The site on this peptidase M6-like domain-containing protein from Gammaproteobacteria mixes exposed hydrophobic side chains with many carboxylates, spread over a helical patch and a neighboring sheet. A binder has to cover the greasy surfaces while paying for any water it strips from the acids. All structures and binding outcomes here are computed, not measured.

Target sequence: MSFIKKLFGNEEKQRAVTQAKDLQLNDMIAMSDSFGLPSLLRDQQFQVTAINCYEFEHRTQTEWVLTGQSDIELYLSLEADDKTYLKFSLKIADADVETLFDLEEFSTVFDEPGHAQLSRQSDSTHTQDWSDSHYQQQAFAQVGYFHRKDNRVSNLSQYEGSDSGEQFELYTLYNQDEDKGIDIEVWQDGDTDVFLTLFRPVTDIVDMYPGS

Starting design, a 76-residue minibinder: MVTLDEIEAVVRTFGLSETKRVLIMHNIRKMSPEEQDEVYARAKRIGPDDEAGIRAFKRRPMFGVSDDDEFDSRRR

In silico complex, binder last:
């Protein structure tokens, strides 16, 4: 049942994947060749290899972990504003943070009242297409919970908090056009994860393929 | 009263990235002198191979978590 079922496992009950919100584990996406996309995304294909949930007091957000040809994982979420946008996140290392920003200026993101501004110094090789010259802080110490599960199918209407998730504080910054940003997650163990974020039209995913 | 330079000298022995060191020192600068003395005393008790001690030193109390709470790692 293994190989043939994997290839044709949904023949009688074929699942349609027509929108990003319907992506499931092992589904694949193909990205457009738009010049607006970084080289890590442009004209590339990815498989969803994990699904997580960010939970905040009044909303949840699904996160799809994307794996392609490179060994760099990328993260996809959907952001609702005037319409739905794709949000791609690239996790950057501490050395990348030091390259991009003056570290004393970066540290002011964590000072009340949460109105820091960051100016880019330079880029690492892989951050050039993901960064912008200037960011303004929008969120300060927003409490959230991270869950290694797909909350779309079980607990959509119930706030779980620390019962099954790990607590963090979120700090966010955006460039002037709000098509790029920085997400900073501070965890209880003092670790700080930094992501460069990119906002794109949903049409940048040109094809979706169900994995089972 | 301990100086910030004395605290930083101990923190530099933890083998952290410059980014993590700067962030830690930024938080320490905001502490009261009494809190800085306490942090210094705790930092001095951490040996060079004490990964658990370094992790505990970095913990943030703003989540209401005590020093003894187990902390589940789920980094993506």
């Amino acid at each position: 049942m293994s190989f043939i079922k994997k290839l044709f496992g949904n023949e009688e009950k074929q699942r349609a994947v027509t929108q990003a919100k319907d992506l499931q584990l092992n589904d694949m996406i193909a990205m457009s060749d738009s010049f607006g996309l970084p080289s890590l995304l442009r004209d590339q294909q990815f498989q969803v290899t994990a699904i997580n949930c960010y939970e905040f007091e009044h909303r949840t957000q699904t996160e799809w972990v994307l794996t392609g040809q490179s060994d760099i994982e990328l993260y996809l979420s959907l952001e609702a504003d005037d319409k739905t946008y794709l949000k791609f996140s690239l996790k950057i290392a501490d050395a990348d943070v030091e390259t991009l920003f003056d570290l004393e200026e970066f540290s002011t993101v964590f000072d009340e009242p949460g109105h820091a501004q960051l100016s880019r110094q330079s880029d690492s090789t892989h951050t050039q297409d993901w960064s912008d010259s200037h960011y303004q802080q929008q969120a300060f110490a927003q409490v959230g919970y991270f869950h290694r599960k797909d909350n779309r199918v079980s607990n959509l209407s119930q706030y779980e908090g620390s019962d099954s998730g790990e607590q963090f504080e979120l700090y966010t910054l955006y460039n002037q056009d709000e098509d790029k940003g920085i997400d900073i997650e501070v965890w209880q163990d003092g670790d700080t994860d930094v992501f460069l974020t990119l906002f794109r039209p949903v049409t940048d995913i040109v094809d979706m393929y169900p994995g089972s | 009263m301990v100086t910030l330079d004395e605290i930083e000298a101990v923190v530099r022995t933890f083998g952290l990235s410059e980014t993590k060191r700067v962030l830690i020192m930024h938080n320490i600068r905001k502490m009261s002198p009494e809190e800085q003395d306490e942090v210094y005393a705790r930092a001095k008790r951490i040996g060079p191979d004490d990964e658990a001690g370094i992790r505990a030193f970095k913990r943030r109390p703003m989540f209401g978590v005590s020093d003894d709470d187990e902390f589940d790692s789920r980094r993506r």

Trial 1 applies V11I+H26R+F71D to the starting binder. V11 has no steady contact, H26 on helix 2 hydrogen-bonds to target S107 and D111, and F71 in the tail rests against target W187, Q188 and D189. In the prediction, this mutant looks like a large step backward. No reliable complex emerges, so the cause is uncertain, though arginine may fit the histidine's site poorly and aspartate may repel target D189.

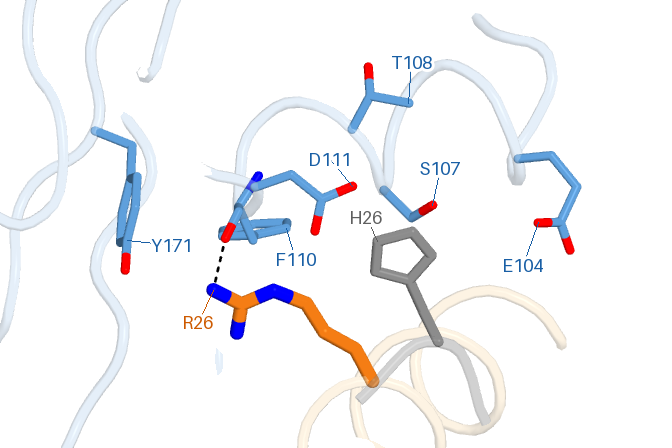
H26R near target S107, F110 and D111, with the old side chain gray, the new one orange and target residues blue. These views use one predicted model apiece and draw its polar contacts as dashes; the discussion ignores those that don't recur across predictions.

Trial 2 is V22K+R75M+R76V. V22 lies against target L103 and E104, R75 against target W187, and R76 pairs with target E185 while touching F195. Modeling suggests that these mutations greatly loosen binding. The variant cannot be placed with confidence, perhaps because it gives up both a hydrophobic contact and the positive charges at its tip.

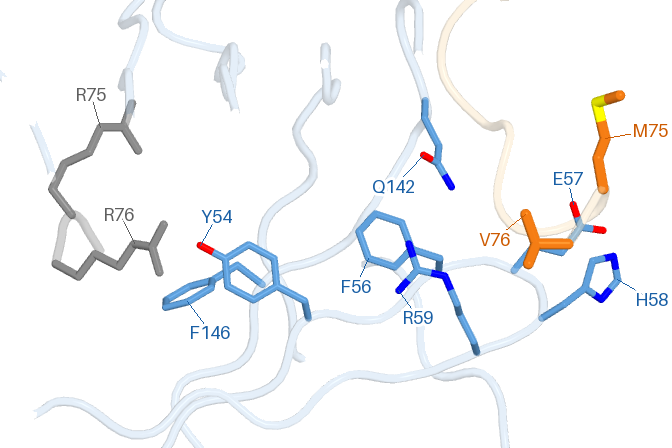
R75M+R76V laid onto the earlier pose, near target Y54, F56 and F146.

Trial 3 builds N27E+F63L from the starting design. N27 has no steady partner, while F63 on helix 4 contacts target Q167, F168, E169 and Q188. The variant is predicted to be the stronger binder and becomes the running best. L63 only grazes target E169, and E27 sits near the like-charged target D111. Binder E18 gains contact with target L103 but nears E98, and binder L23 and F71 lose some packing. These contacts do not readily explain the gain.

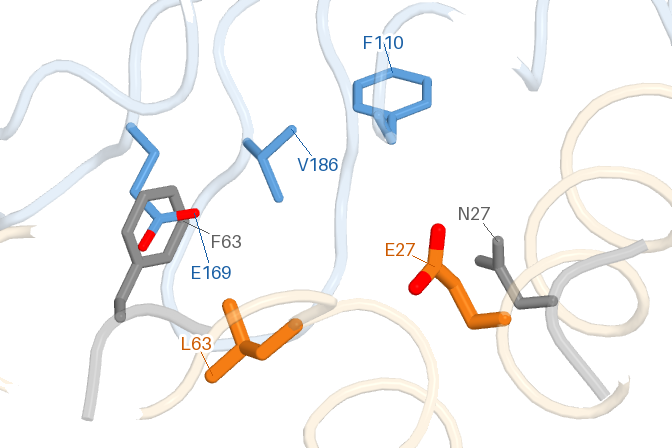
F63L+N27E with target F110, E169 and V186, the old binder laid onto the new pose.

Trial 4 is K30E+L63Y+F71K. K30 forms a salt bridge with target D111 and a hydrogen bond to the F110 backbone, L63 grazes target E169, and F71 has no steady contact here. The model estimates sharply diminished binding. Y63 finds no partner, K71 brushes target Q188, and E30 faces target D111 with the same charge. Turning that attraction into repulsion is a likely contributor.

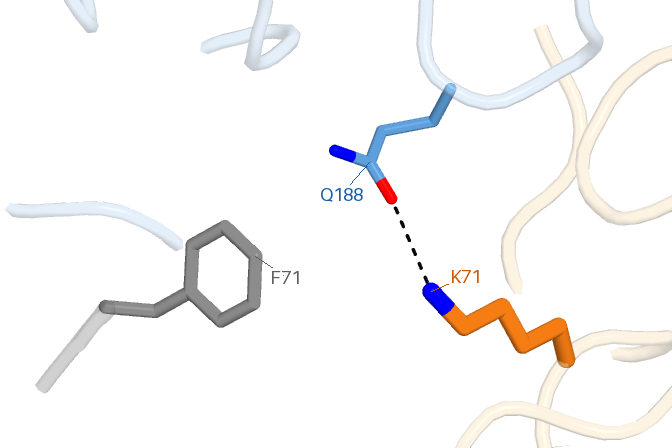
F71K beside target Q188, the old binder laid onto the new pose.

Trial 5 is E27M+R55I+L63M. E27 lies near target D111, R55 against target D189, and L63 at the edge of target E169. The predicted bond with the target is much weaker than in the running best. M27 has no steady contact, I55 meets target G190, and M63 skims target Q167. Losing a positive charge beside the acidic turn may outweigh any relief of repulsion at position 27.

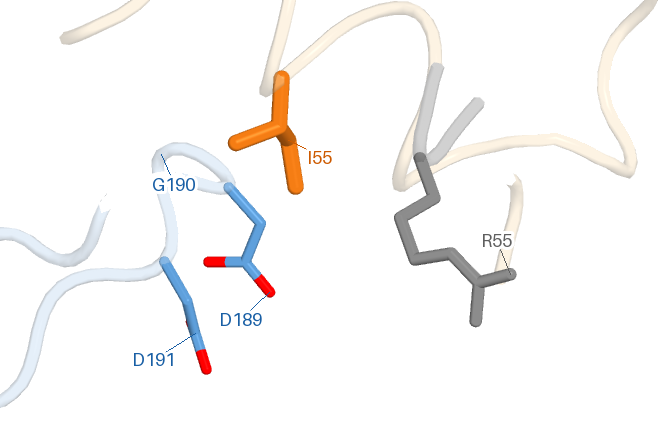
R55I with target D189, G190 and D191, the old binder laid onto the new pose.

Trial 6 puts E18F+K20R+R29Y on helix 2. E18 touches target E98 and L103, while K20 and R29 form salt bridges with target D94 and E104, respectively. Incorporating these mutations is expected to reduce affinity severely. No dependable pose remains to explain why, although tyrosine cannot replace the charge of R29.

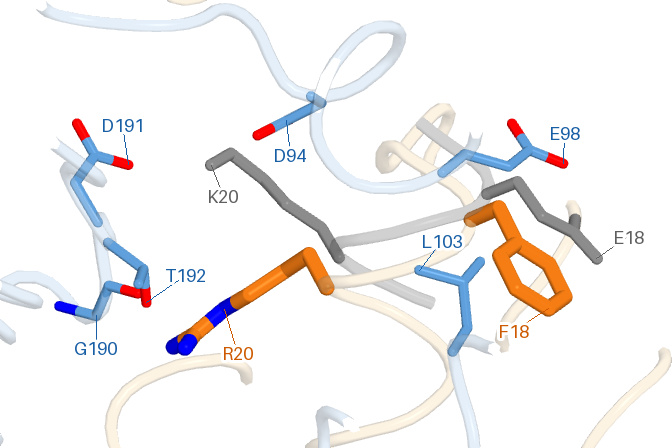
E18F+K20R laid onto the earlier pose, near target D94, E98, L103 and D191.

Trial 7 is K20Q+D72E+R74I. K20 pairs with target D94, while D72 and R74 have no steady contacts in the running best. The mutant looks like an improvement in the model and is carried forward. Q20 lightly touches target D94 and D191, E72 grazes target E166, and I74 settles against target R148. Isoleucine may steady the tail along that arginine's hydrocarbon stem, and the lost salt bridge appears dispensable in this combination.

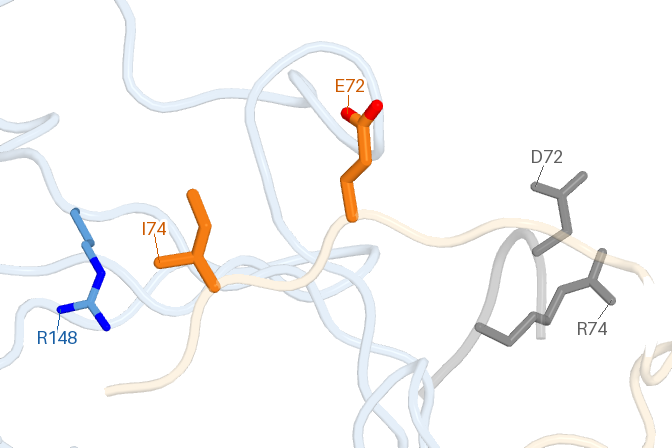
R74I+D72E with target R148, the old binder laid onto the new pose.

Trial 8 is R29Y+S73K+R76Q. R29 pairs with target E104, and S73 brushes target D189. R76 now bridges target E63 and E185, hydrogen-bonds to Y54, and lies among the rings of Y54, F146 and F195. The modeled complex suggests that these mutations loosen binding. None of the new residues holds a steady contact, so the lost salt bridges and aromatic packing are the probable cost.

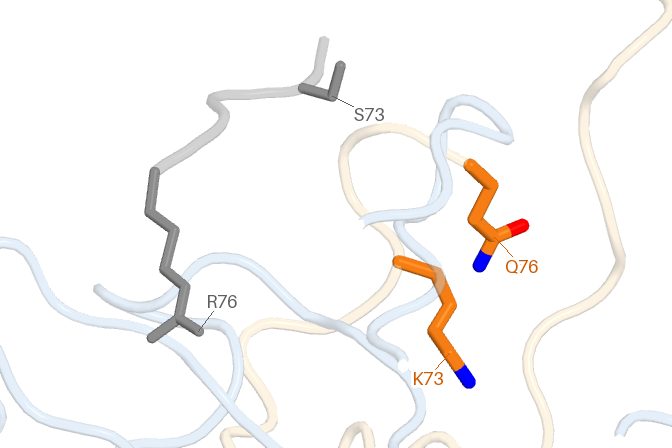
R76Q+S73K, the old binder laid onto the new pose, with no target residue close enough to draw.

Trial 9 builds E6Q+R29K+D37E from the running best. Of the old residues, only R29 engages the target, at E104. The variant is predicted to be about as strong a binder, and it is not kept. K29 preserves the salt bridge while the other two stay out of contact, suggesting that either positive side chain serves here.

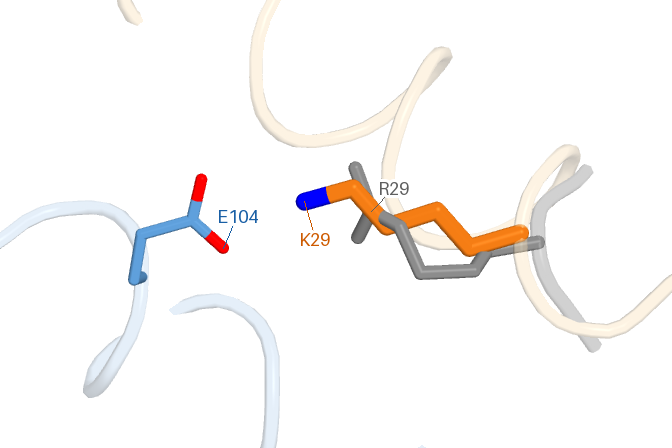
R29K beside target E104.

Trial 10 is P61I+E70D+F71Y. P61 and E70 have no steady partners, and F71 rests on target Q188. The model estimates that the mutations boost binding, making this the running best. I61 and D70 remain out of contact, but Y71 hydrogen-bonds to target E166 and lies against E166, Q188 and D189. Binder R59, S73 and the I74 backbone gain hydrogen bonds to target Q188, E166 and R148, respectively. The added hydroxyl may organize the tail, though removing proline from helix 4 could also help.

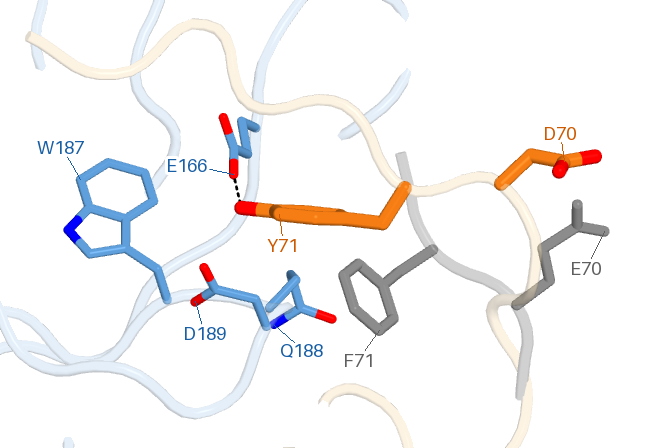
F71Y+E70D with target E166, W187, Q188 and D189.

Trial 11 is S17K+R76Y. S17 hydrogen-bonds to target D94, and R76 occupies the target's acidic, aromatic pocket around E63, E185 and Y54. Computed binding is far weaker than in the running best. K17 touches target D94 without the hydrogen bond, Y76 has no steady contact, and helix 2 loses some of its hold. A ring alone seems a poor substitute for arginine, and serine may help seat the start of the helix.

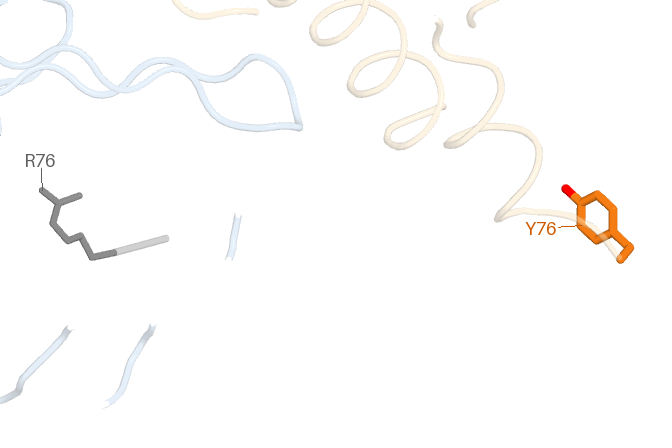
R76Y, the old binder laid onto the new pose, with no target residue within drawing range.

Trial 12 is K30L+R76L. K30 engages target D111 and the F110 backbone, and R76 pairs with target E63 and E185. Incorporating the leucines is predicted to reduce affinity greatly. L30 scarcely reaches target D111, L76 leaves the pocket, and binder Y71 loses target E166 and Q188. Both sites probably need charge and hydrogen-bond donors, which leucine lacks.

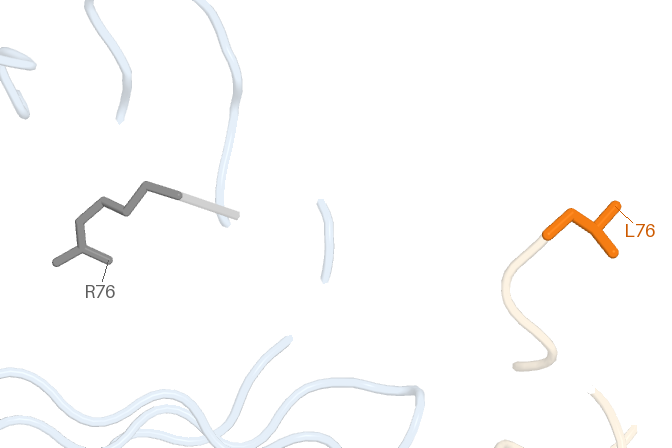
R76L, the old binder laid onto the new pose, with no target residue near enough to show.

Trial 13 is L23Y+K30Q. L23 nestles against target F106, S107 and F110, while K30 holds target D111 and the F110 backbone. As modeled, the mutant looks like a step backward. Y23 keeps the leucine's partners and adds target T192, and binder Q20 gains hydrogen bonds. However, Q30 only grazes target D111, and binder H26 loses its hydrogen bond to target S107. The missing charge, or a helix nudged by the larger ring, may outweigh the additions.

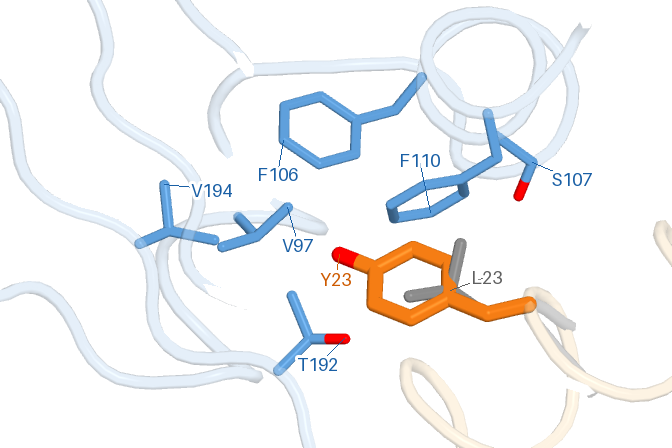
L23Y among target V97, F106, S107, F110 and T192.

Trial 14 is L23Y+R59T. L23 covers the same target patch, and R59 hydrogen-bonds to the side chain and backbone of target Q188. Modeling suggests that the pair loosens binding drastically, and it yields no trustworthy complex. Threonine may be too short to reach Q188, and tyrosine may crowd the patch, but their effects cannot be separated.

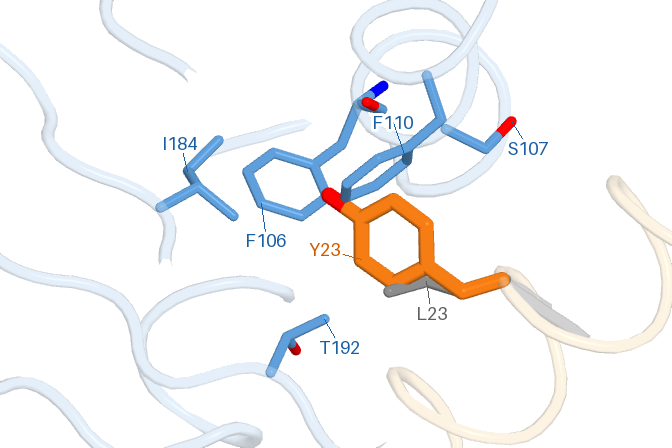
L23Y laid onto the earlier pose, near target F106, F110, I184 and T192.

Trial 15 builds Q20N+K30L+R76Q from the running best. Q20 hydrogen-bonds to target D191, K30 pairs with target D111, and R76 bridges target E63 and E185. The variant is predicted to be a much weaker binder. It has no convincing placement, plausibly because salt bridges are removed from both helix 2 and the tail.

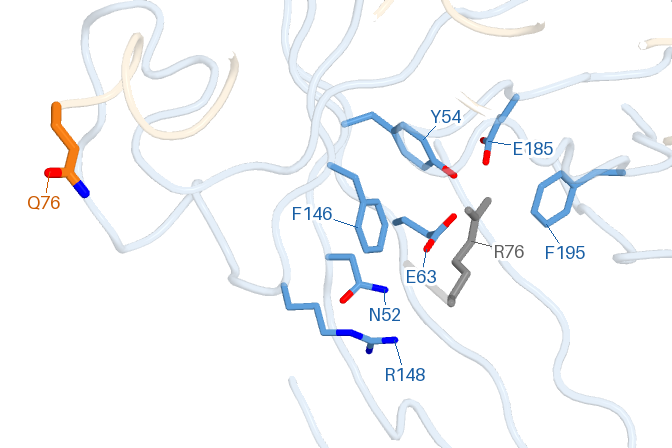
R76Q laid onto the earlier pose, near target Y54, E63, F146, E185 and F195.

The overall best is the trial 10 design, predicted to bind far better than the start. It carries K20Q+N27E+P61I+F63L+E70D+F71Y+D72E+R74I, accumulated in trials 3, 7 and 10.

Final sequence: MVTLDEIEAVVRTFGLSETQRVLIMHEIRKMSPEEQDEVYARAKRIGPDDEAGIRAFKRRIMLGVSDDDDYESIRR

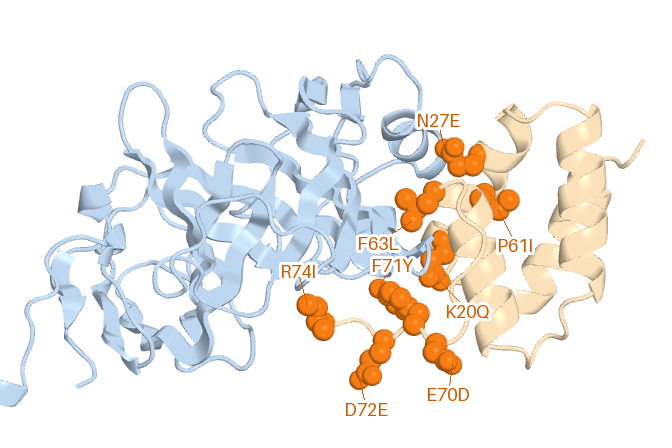
The final complex, with the target pale blue, the binder pale orange and side chains that differ from the start as orange spheres.

The predictions favor a binder that holds both the helical patch and the sheet, although grouped mutations leave each residue's share uncertain. Along binder helix 2, T19, V22 and L23 cover target V97, L103, F106 and F110 with modestly sized side chains. Binder S17, Q20 and H26 supply hydrogen bonds around them, position 29 takes arginine or lysine opposite target E104, and K30 meets target D111. On helix 4, R55, K58 and R59 offer long, positive side chains to the target's turn from Q188 to D191, with leucine sufficient at binder position 63. In the tail, the favored set is tyrosine at 71 for target E166, isoleucine at 74 against target R148, arginine at 75 for target D189 and D193, and arginine at 76, whose flat, charged end suits a pocket of acids and rings.

Every tested combination that replaces binder K30 or R76 is predicted to weaken binding, as is every one with tyrosine at 23 or 29, so these are the clearest changes to avoid. Positive charge appears to matter by position, since the best design sheds K20 and R74 and tolerates an acid at 27.